Editing an antibody Fv against a MarR family regulator

The target was a DNA-binding transcriptional regulator of the MarR family, from Actinomycetes. Its site spanned helices, strands and loops and was largely polar, with arginines and glutamates set among serines and small nonpolar patches.

Target sequence: MTSLDGPFATTEQELADAASATDAASATDAGSAADARSAAAEAQALAERNLCGLVSALSRQIEQHVRERAVTLNLTAPQATALRELSAPLTMRDLADRMGCEPSNATFVIDRLEEQGLVERRPHPSDRRAKQLVLTSEGSALRERLLEILTEGSPMAGFSPQEQTLLQDLLQRALH

Starting Fv: VH: QVQLQESGPGLVKPSETLSLTCTVSGFLISDYSYHWVRQAPGKGLEWLGVIDYGGYSNYNTPFTSRLTISVDTSKNQFSLKLSSVTAADTAVYYCARGDGSILSHWGQGTLVTVSS VL: EIVLTQSPDFQSVTPKEKVTITCRASQSIIDALHWYQQKPDQSPKLLIKHASTLQSGIPSRFSGSGSGTDFTLTINSLEAEDAATYYCQQYDGLPLTFGQGTKLEIK

The two are predicted to dock like this:
Amino acid sequence: MTSLDGPFATTEQELADAASATDAASATDAGSAADARSAAAEAQALAERNLCGLVSALSRQIEQHVRERAVTLNLTAPQATALRELSAPLTMRDLADRMGCEPSNATFVIDRLEEQGLVERRPHPSDRRAKQLVLTSEGSALRERLLEILTEGSPMAGFSPQEQTLLQDLLQRALH
Amino acid sequence: QVQLQESGPGLVKPSETLSLTCTVSGFLISDYSYHWVRQAPGKGLEWLGVIDYGGYSNYNTPFTSRLTISVDTSKNQFSLKLSSVTAADTAVYYCARGDGSILSHWGQGTLVTVSS
Amino acid sequence: EIVLTQSPDFQSVTPKEKVTITCRASQSIIDALHWYQQKPDQSPKLLIKHASTLQSGIPSRFSGSGSGTDFTLTINSLEAEDAATYYCQQYDGLPLTFGQGTKLEIK
């Protein structure tokens, strides 16, 4: 294949200009095609890094959103996270896994919630060595309030229903 | 609007596997747990188990060897499989959304009959 | 597991009367109890949460009380539409358990 420049082959000046721009404007047609493929691969890699950066920035915005809402309920962000994860009774190990933290960190957070009367440790009915973390009536009521205020002004607000569906599909594919 | 809907075959042969799906919509599904409850004809409610969006699950003791509850996050679906069924497994099967243990929203239920 | 025993199993009732249904837990569950109503051929509907808190949208003639092991659902001035089966459910821990049910029928 000859050069693609004009029509796809260029004059010597156009070839020199392309070479001067760091590509010998296809001193050979194979060289020009290889350069185009390399440039496209580089552009793809940069786009992927940029996308990862945007996802990381969104994650930080979501974390800040949780922190700002939690303070209005007299909760720290970890306390709000723990309360949100208690959609059913959990063991301390399960809660720590859900929070993405060490069990000792989850224990500290639960101790604070227990002091506030929001969570209790109850004996596991079928394994007396295990404890289940159970919301009290006050804890359940506060969880409901937390879920309401977390929905308001979400960092994900402003997308159309079609955009939300597309984004959900893309994120689910990225996460497996 | 919060919706839960059960689906699956209404007739299952003894010794085979009962398989049901609960499809959910109208809320942020990662904030809740999902429970399966059944009711034999003329009988009371029996809790089978729970799963959340992250895959944490817990099963009622009599069912631990036969029951699997799973989640398909791409379809917003939660599934129940109960193996080695007998006539005693004939029941209406409900899925319900849990908030801390409050089962505030229930599907309409689907009858599964175990018969040859 | 925590066993919940309801009483009575069945009651024939007259409209406008006060109806009381009890639920007894095999161990203290403090206030970790919900009440559900199930009409024929329908799924259960939450009435009372945390022993005494009325669910949004439920008529005020329904009330719940009790703590520890003894709980009561009360229907003040029964209406014909209240004919249903009523279940208590504990949430003190997993597994969740239900009472056996109390069926109310209109005389």
């Amino acid at each position: 294949m000859t050069s693609l420049d004009g029509p796809f082959a260029t004059t010597e000046q156009e070839l020199a200009d392309a070479a001067s721009a760091t590509d010998a404007a296809s001193a050979t047609d194979a060289g020009s095609a290889a350069d185009a493929r390399s440039a496209a691969a580089e552009a793809q890699a940069l786009a992927e890094r940029n996308l990862c950066g945007l996802v990381s920035a969104l994650s930080r915005q979501i974390e800040q959103h949780v922190r700002e809402r939690a303070v209005t309920l007299n909760l720290t962000a970890p306390q709000a996270t723990a309360l949100r994860e208690l959609s059913a009774p959990l063991t301390m190990r399960d809660l720590a896994d859900r929070m993405g933290c060490e069990p000792s960190n989850a224990t500290f957070v639960i101790d604070r919630l227990e002091e506030q009367g929001l969570v209790e440790r109850r004996p596991h009915p079928s394994d007396r060595r295990a404890k289940q973390l159970v919301l009290t009536s006050e804890g359940s009521a506060l969880r409901e309030r937390l879920l309401e205020i977390l929905t308001e002004g979400s960092p994900m607000a402003g997308f159309s229903p079609q955009e939300q569906t597309l984004l959900q599909d893309l994120l689910q594919r990225a996460l497996h | 609007q919060v919706q839960l809907q059960e689906s699956g075959p209404g007739l299952v042969k003894p010794s085979e596997t009962l398989s049901l799906t609960c499809t959910v919509s109208g809320f942020l599904i990662s904030d809740y747990s999902y429970h399966w409850v059944r009711q034999a004809p003329g009988k009371g409610l029996e809790w089978l188990g729970v799963i959340d969006y992250g895959g944490y699950s817990n099963y009622n003791t009599p069912f631990t060897s036969r029951l699997t509850i799973s989640v398909d996050t791409s379809k917003n679906q939660f599934s129940l499989k109960l193996s080695s069924v007998t006539a005693a497994d004939t029941a209406v099967y409900y899925c319900a959304r849990g908030d801390g243990s409050i089962l505030s929203h229930w599907g309409q239920g689907t009858l599964v009959t175990v018969s040859s | 597991e925590i066993v919940l025993t309801q009483s009575p199993d069945f009651q024939s009732v007259t409209p406008k009367e006060k109806v009381t249904i009890t639920c007894r837990a095999s161990q203290s569950i403090i206030d970790a109890l919900h009440w559900y109503q199930q009409k024929p051929d329908q799924s259960p509907k939450l009435l009372i949460k945390h022993a005494s808190t009325l669910q949004s949208g439920i008529p005020s003639r329904f009330s719940g009380s009790g703590s520890g092991t003894d709980f009561t659902l009360t229907i003040n001035s029964l209406e014909a539409e209240d004919a249903a089966t009523y279940y208590c459910q504990q949430y003190d821990g997993l597994p969740l358990t239900f009472g056996q049910g109390t069926k109310l029928e209109i005389k």

All structures were modeled, so every effect on binding described here is a prediction, not a measurement. Numbering runs sequentially along each chain, and antibody residues are marked heavy or light. Each design was made from, and compared with, the best so far, called the template.

In the starting model, heavy Asp52, heavy Asp99 and light Asp92 formed salt bridges with target Arg98, Arg143 and Arg122, respectively, while light Lys49 paired with target Glu144. Heavy Ser33 and Gly100 hydrogen bonded to the backbone of target Ser87.

The first design combined heavy Gly54Glu and Gly100Leu with light Tyr91Thr and Asp92Tyr, and was expected to hurt binding. It could not be placed reliably on the target. Heavy Gly54 and light Tyr91 had made little contact, so the likelier causes were the loss of the charge facing target Arg122 and added bulk where CDR-H3 met target Ser87.

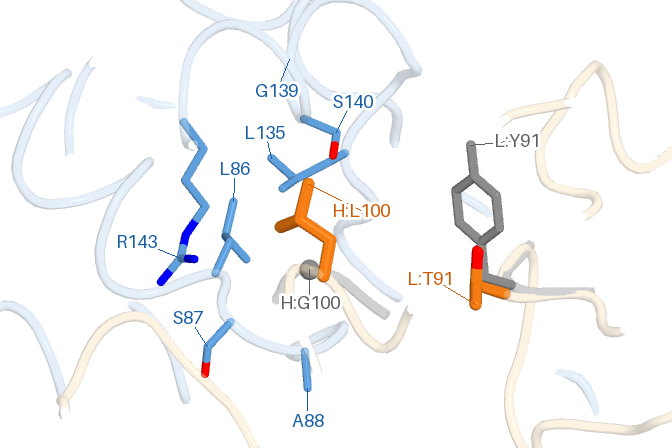
Heavy Gly100Leu and light Tyr91Thr overlaid on the template pose near target Ser87 and Leu135, with old side chains gray, new ones orange and target residues blue. Here and below, any dashes link polar atoms that lie close in one sampled model; a bond that most other predictions lack is treated as absent in the text.

Heavy Asp52Glu and Tyr53His, made with light Asp31Leu and Leu94Val, were also expected to hurt. The original residues had engaged target Arg98, Gln172, Ser137, Pro89 and Gln132. With no dependable pose and so many contacts involved, no single edit could be blamed.

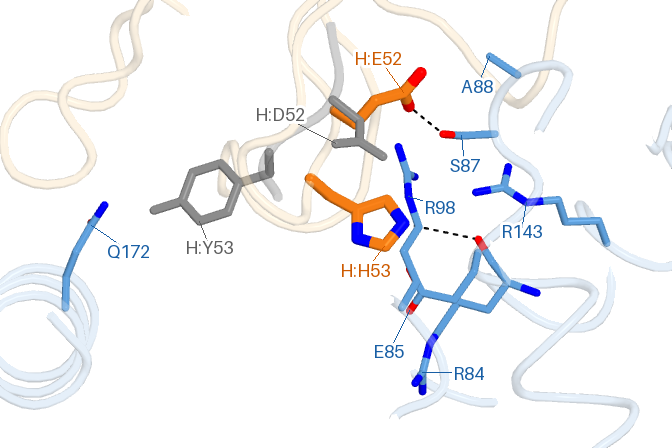
Heavy Asp52Glu and Tyr53His with target Ser87, Arg98 and Gln172.

The next design carried heavy Asp31Phe and Asp99Asn with light Asp31Gly and Leu94Asn, a set expected to hurt. It removed the acid paired with target Arg143 and the side chains that met target Ser137 and Pro89. Its pose was uncertain, and the individual effects could not be separated.

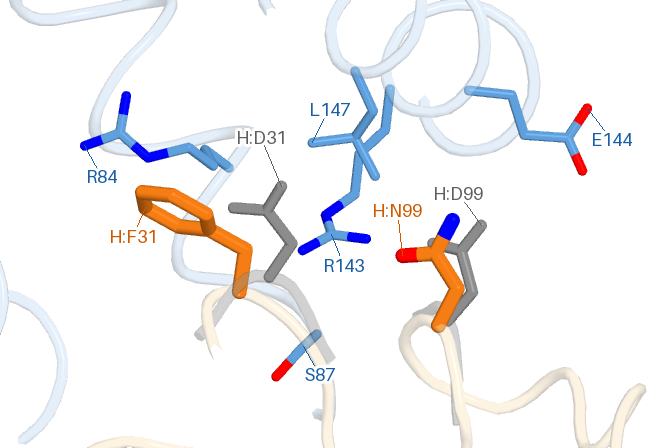
Heavy Asp99Asn and Asp31Phe overlaid near target Arg143, Glu144 and Leu147.

Light Asp92Tyr alone was expected to hurt. This CDR-L3 aspartate had lain against target Arg122 in a salt bridge, whereas the tyrosine design found no convincing placement. The arginine probably needed an opposite charge, which a neutral ring could not supply.

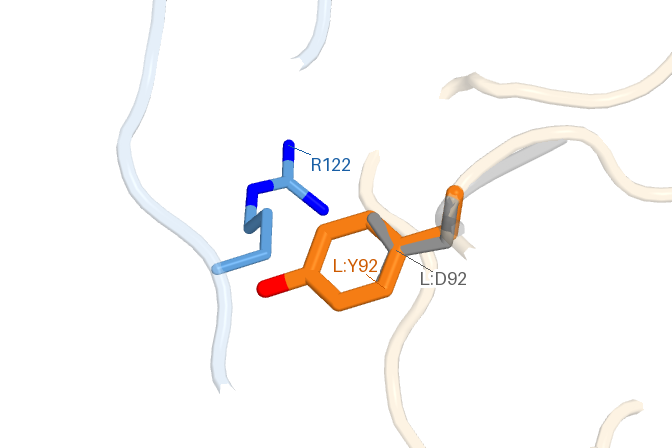
Light Asp92Tyr overlaid beside target Arg122.

In CDR-L1, light Asp31Asn was likewise expected to hurt. The aspartate had hydrogen bonded to target Ser137. Asparagine is similar in size and can also form such a bond, so that contact did not explain why the pose became unreliable.

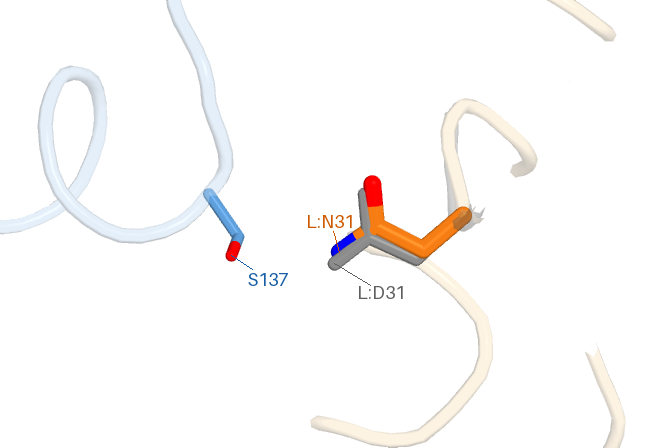
Light Asp31Asn overlaid beside target Ser137.

For light His50Asn, in CDR-L2, the expectation was again that it would hurt. Histidine had rested on target Ser137 and hydrogen bonded to target Ser140. No clear pose emerged with asparagine, perhaps because a small amide could not replace the ring's packing surface.

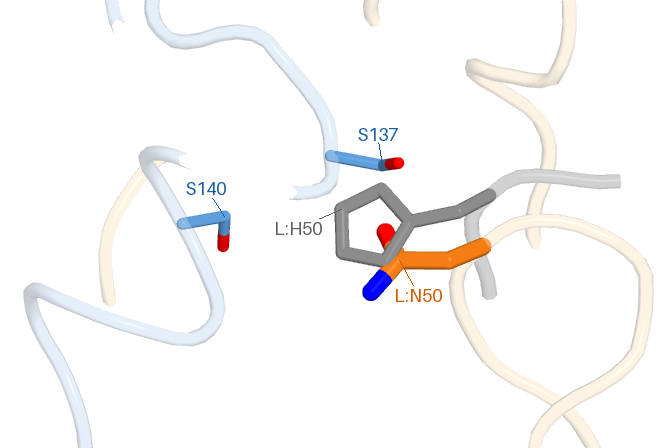
Light His50Asn with target Ser137 and Ser140.

Light Gly93Ala, in CDR-L3, was expected to hurt as well. Glycine had only grazed target Pro89, Gln132 and Val134, and the alanine's contacts could not be established. The added methyl may have crowded the interface or restricted the loop's backbone.

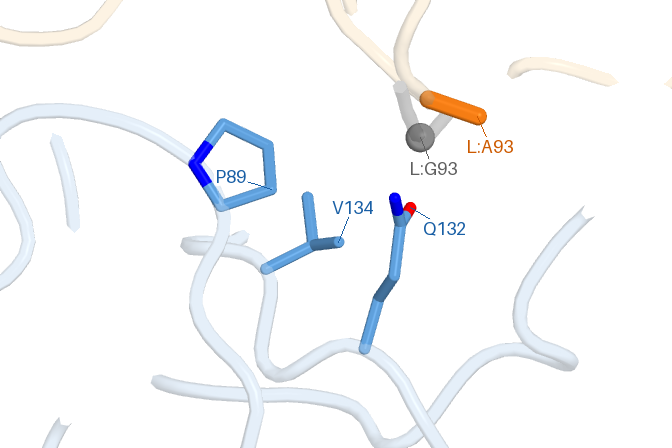
Light Gly93Ala with target Pro89, Gln132 and Val134.

Together, heavy Asp99Glu and Gly100Asn with light Ile30Leu and Asp31Asn were expected to hurt. The heavy edits enlarged the CDR-H3 residues that had held target Arg143 and Ser87, and the complex could not be modeled with confidence. Light Asp31Asn had been unfavorable alone, however, so the heavy edits were not necessarily responsible.

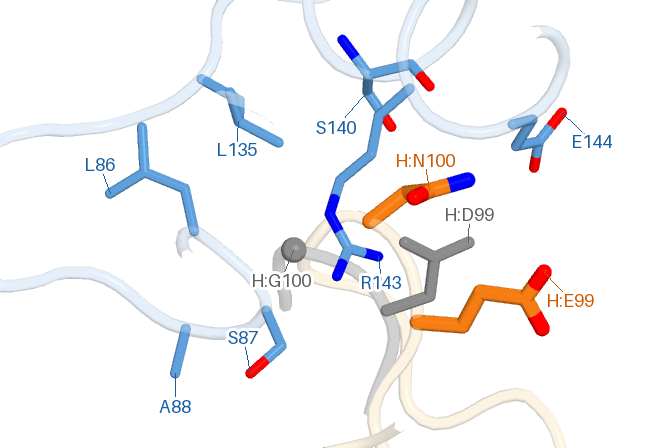
Heavy Gly100Asn and Asp99Glu overlaid near target Ser87, Arg143 and Glu144.

Light Leu94Asp, in CDR-L3, was expected to help, and this design became the template. Leucine had packed against target Pro89 and bonded through its backbone to target Gln132, while aspartate merely brushed target His124, Pro125 and Gln132. Elsewhere, light Tyr91 settled onto target Pro89 and light Ile30 onto target Arg122, and heavy Tyr53 lost its hydrogen bond to target Gln172. The benefit may therefore have come from resettling of the light chain more than from the aspartate's own contacts.

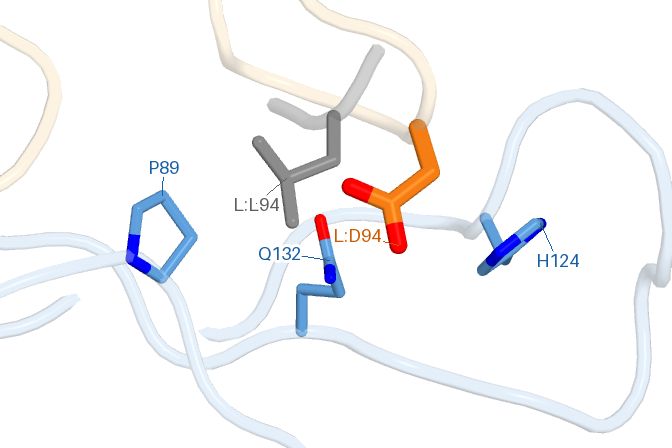
Light Leu94Asp with target Pro89, His124 and Gln132.

On this template, light Ile30Ser was expected to hurt greatly. Isoleucine had leaned on target Arg122, whose long side chain offers nonpolar surface as well as charge. Serine was probably too small to provide that packing, and no trustworthy pose remained.

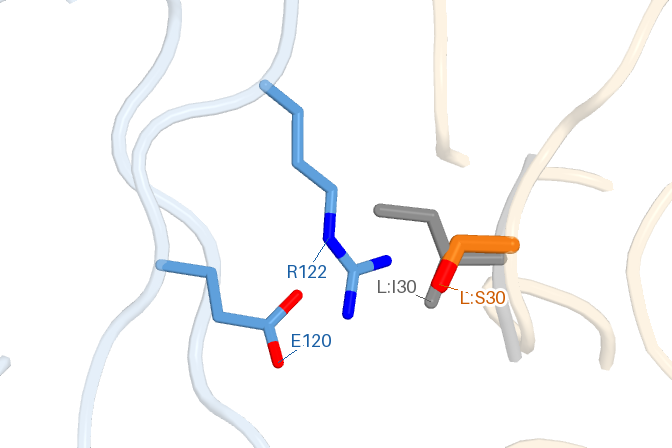
Light Ile30Ser overlaid near target Glu120 and Arg122.

The neighboring edit, light Asp31Gly, was also expected to hurt severely. In the template, this aspartate now formed a salt bridge with target Arg122. Glycine removed the charge and added flexibility, either of which could have left the pose unresolved.

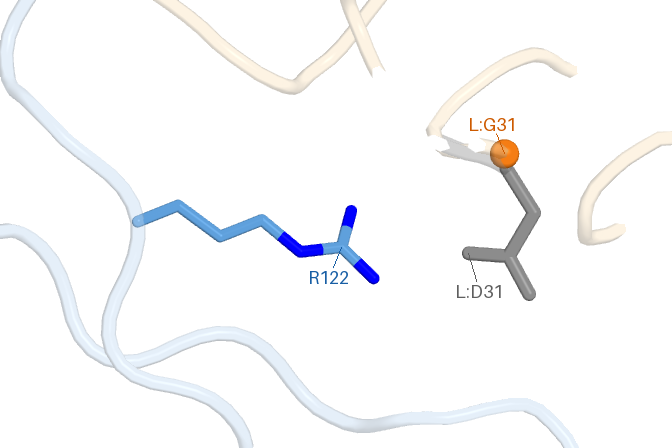
Light Asp31Gly overlaid beside target Arg122.

Made alone, heavy Asp99Asn was expected to help and was carried forward with light Leu94Asp. The aspartate had paired with target Arg143 but also sat near the negative charge of target Glu144. Asparagine hydrogen bonded to the arginine without that repulsion, suggesting that a neutral polar group suited this mixed-charge patch better than an acid did.

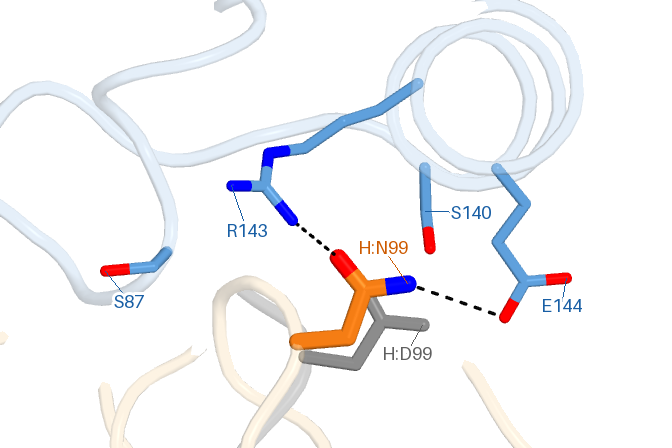
Heavy Asp99Asn with target Arg143 and Glu144.

Heavy Ser30Arg, in CDR-H1, was expected to hurt considerably. Serine had made no consistent contact, whereas arginine formed a salt bridge with target Glu85 but came close to target Arg84. Hydrogen bonds appeared elsewhere, while light His50 and Tyr91 lost their packing on target Ser140 and Pro89. Repulsion and poorer packing plausibly outweighed the new bonds.

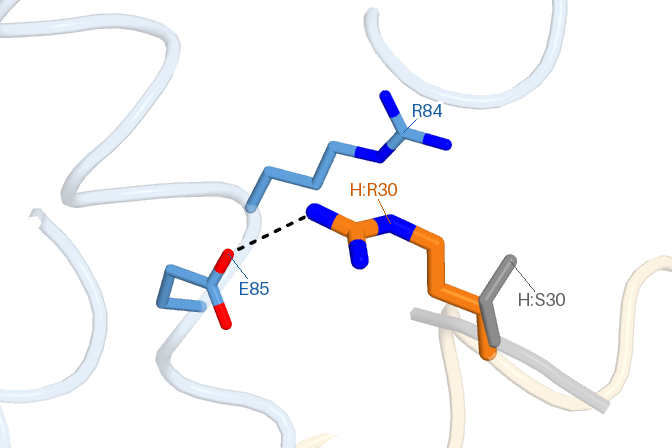
Heavy Ser30Arg with target Arg84 and Glu85.

A design joining heavy Asp31Phe and Tyr53Trp with light Ile30Ser and Asp31Gly was expected to help, and all four edits entered the template. Heavy Phe31 lay across target Arg84 and Glu85, giving up the aspartate's salt bridge to the former and its contact with target Leu147, but keeping the backbone bond to target Arg143. Heavy Trp53, like the tyrosine before it, made only glancing contact. Light Ser30 hydrogen bonded to target Glu120 and Arg122, and the backbone of light Gly31 to target Ser137.

The pose also shifted: heavy Tyr56 and light Asp94 gained hydrogen bonds to target Gln132, while heavy Gly100 lost its bond to target Ser87. Both light edits had been strongly unfavorable alone on an earlier template, so their value apparently depended on context, and no one edit could be credited.

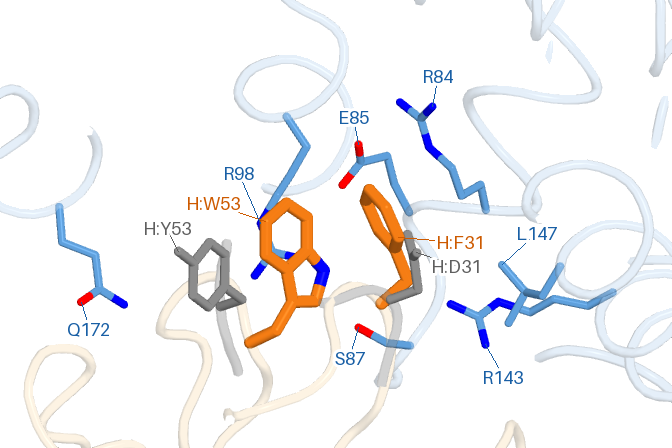
Heavy Asp31Phe and Tyr53Trp with target Arg84, Glu85, Arg98 and Arg143.

Heavy Asp52Gln, in CDR-H2, was expected to hurt markedly. Aspartate had formed a salt bridge with target Arg98, hydrogen bonded to target Ser87 and packed against target Ala88. Glutamine gave no reliable pose, probably because a longer, neutral side chain could not serve these partners together.

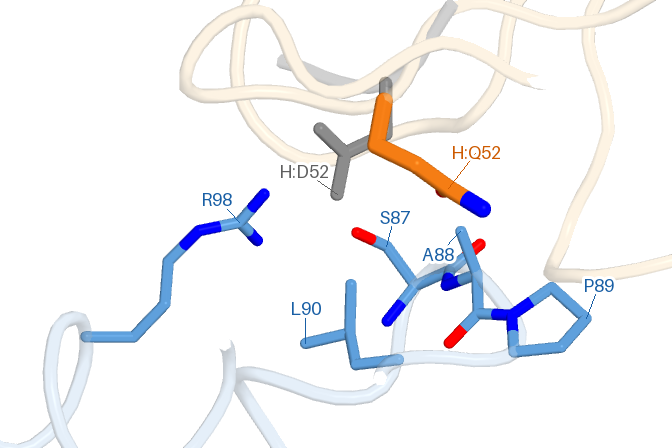
Heavy Asp52Gln overlaid near target Ser87, Ala88 and Arg98.

The best design overall carried heavy Asp31Phe, Tyr53Trp and Asp99Asn with light Ile30Ser, Asp31Gly and Leu94Asp. It was predicted to be far better than the start, although its interface was modeled with only moderate confidence.

Final Fv: VH: QVQLQESGPGLVKPSETLSLTCTVSGFLISFYSYHWVRQAPGKGLEWLGVIDWGGYSNYNTPFTSRLTISVDTSKNQFSLKLSSVTAADTAVYYCARGNGSILSHWGQGTLVTVSS VL: EIVLTQSPDFQSVTPKEKVTITCRASQSISGALHWYQQKPDQSPKLLIKHASTLQSGIPSRFSGSGSGTDFTLTINSLEAEDAATYYCQQYDGDPLTFGQGTKLEIK

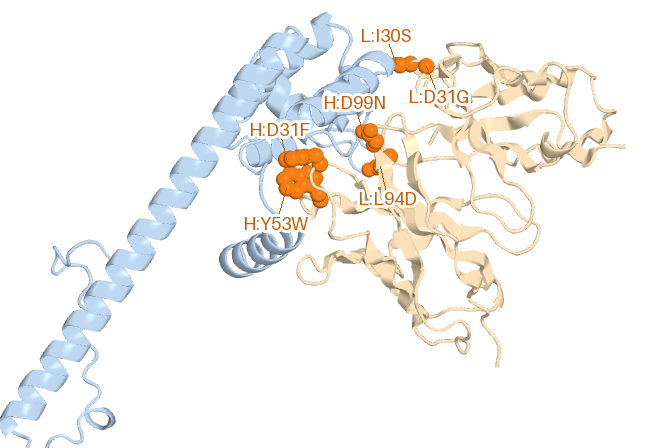
The final complex, with the target pale blue, the antibody pale orange and side chains that differ from the start as orange spheres.

Overall, the predictions favored aspartates at heavy 52 and light 92, facing target Arg98 and Arg122. Where the target set opposite charges side by side, they favored neutral residues: asparagine at heavy 99 and, within a combined change, phenylalanine at heavy 31 and serine at light 30, accompanied by glycine at light 31. They also preferred aspartate to leucine at light 94, near target Gln132, and retained histidine at light 50 and glycine at light 93. Heavy Phe27, Tyr32 and Tyr56 and light Tyr91 supplied aromatic packing, while heavy Ser33 held the backbone of target Ser87 and light Lys49 paired with target Glu144. The models argued against neutralizing either anchoring aspartate, placing an arginine beside target Arg84, or trimming light 30 or 31 in isolation.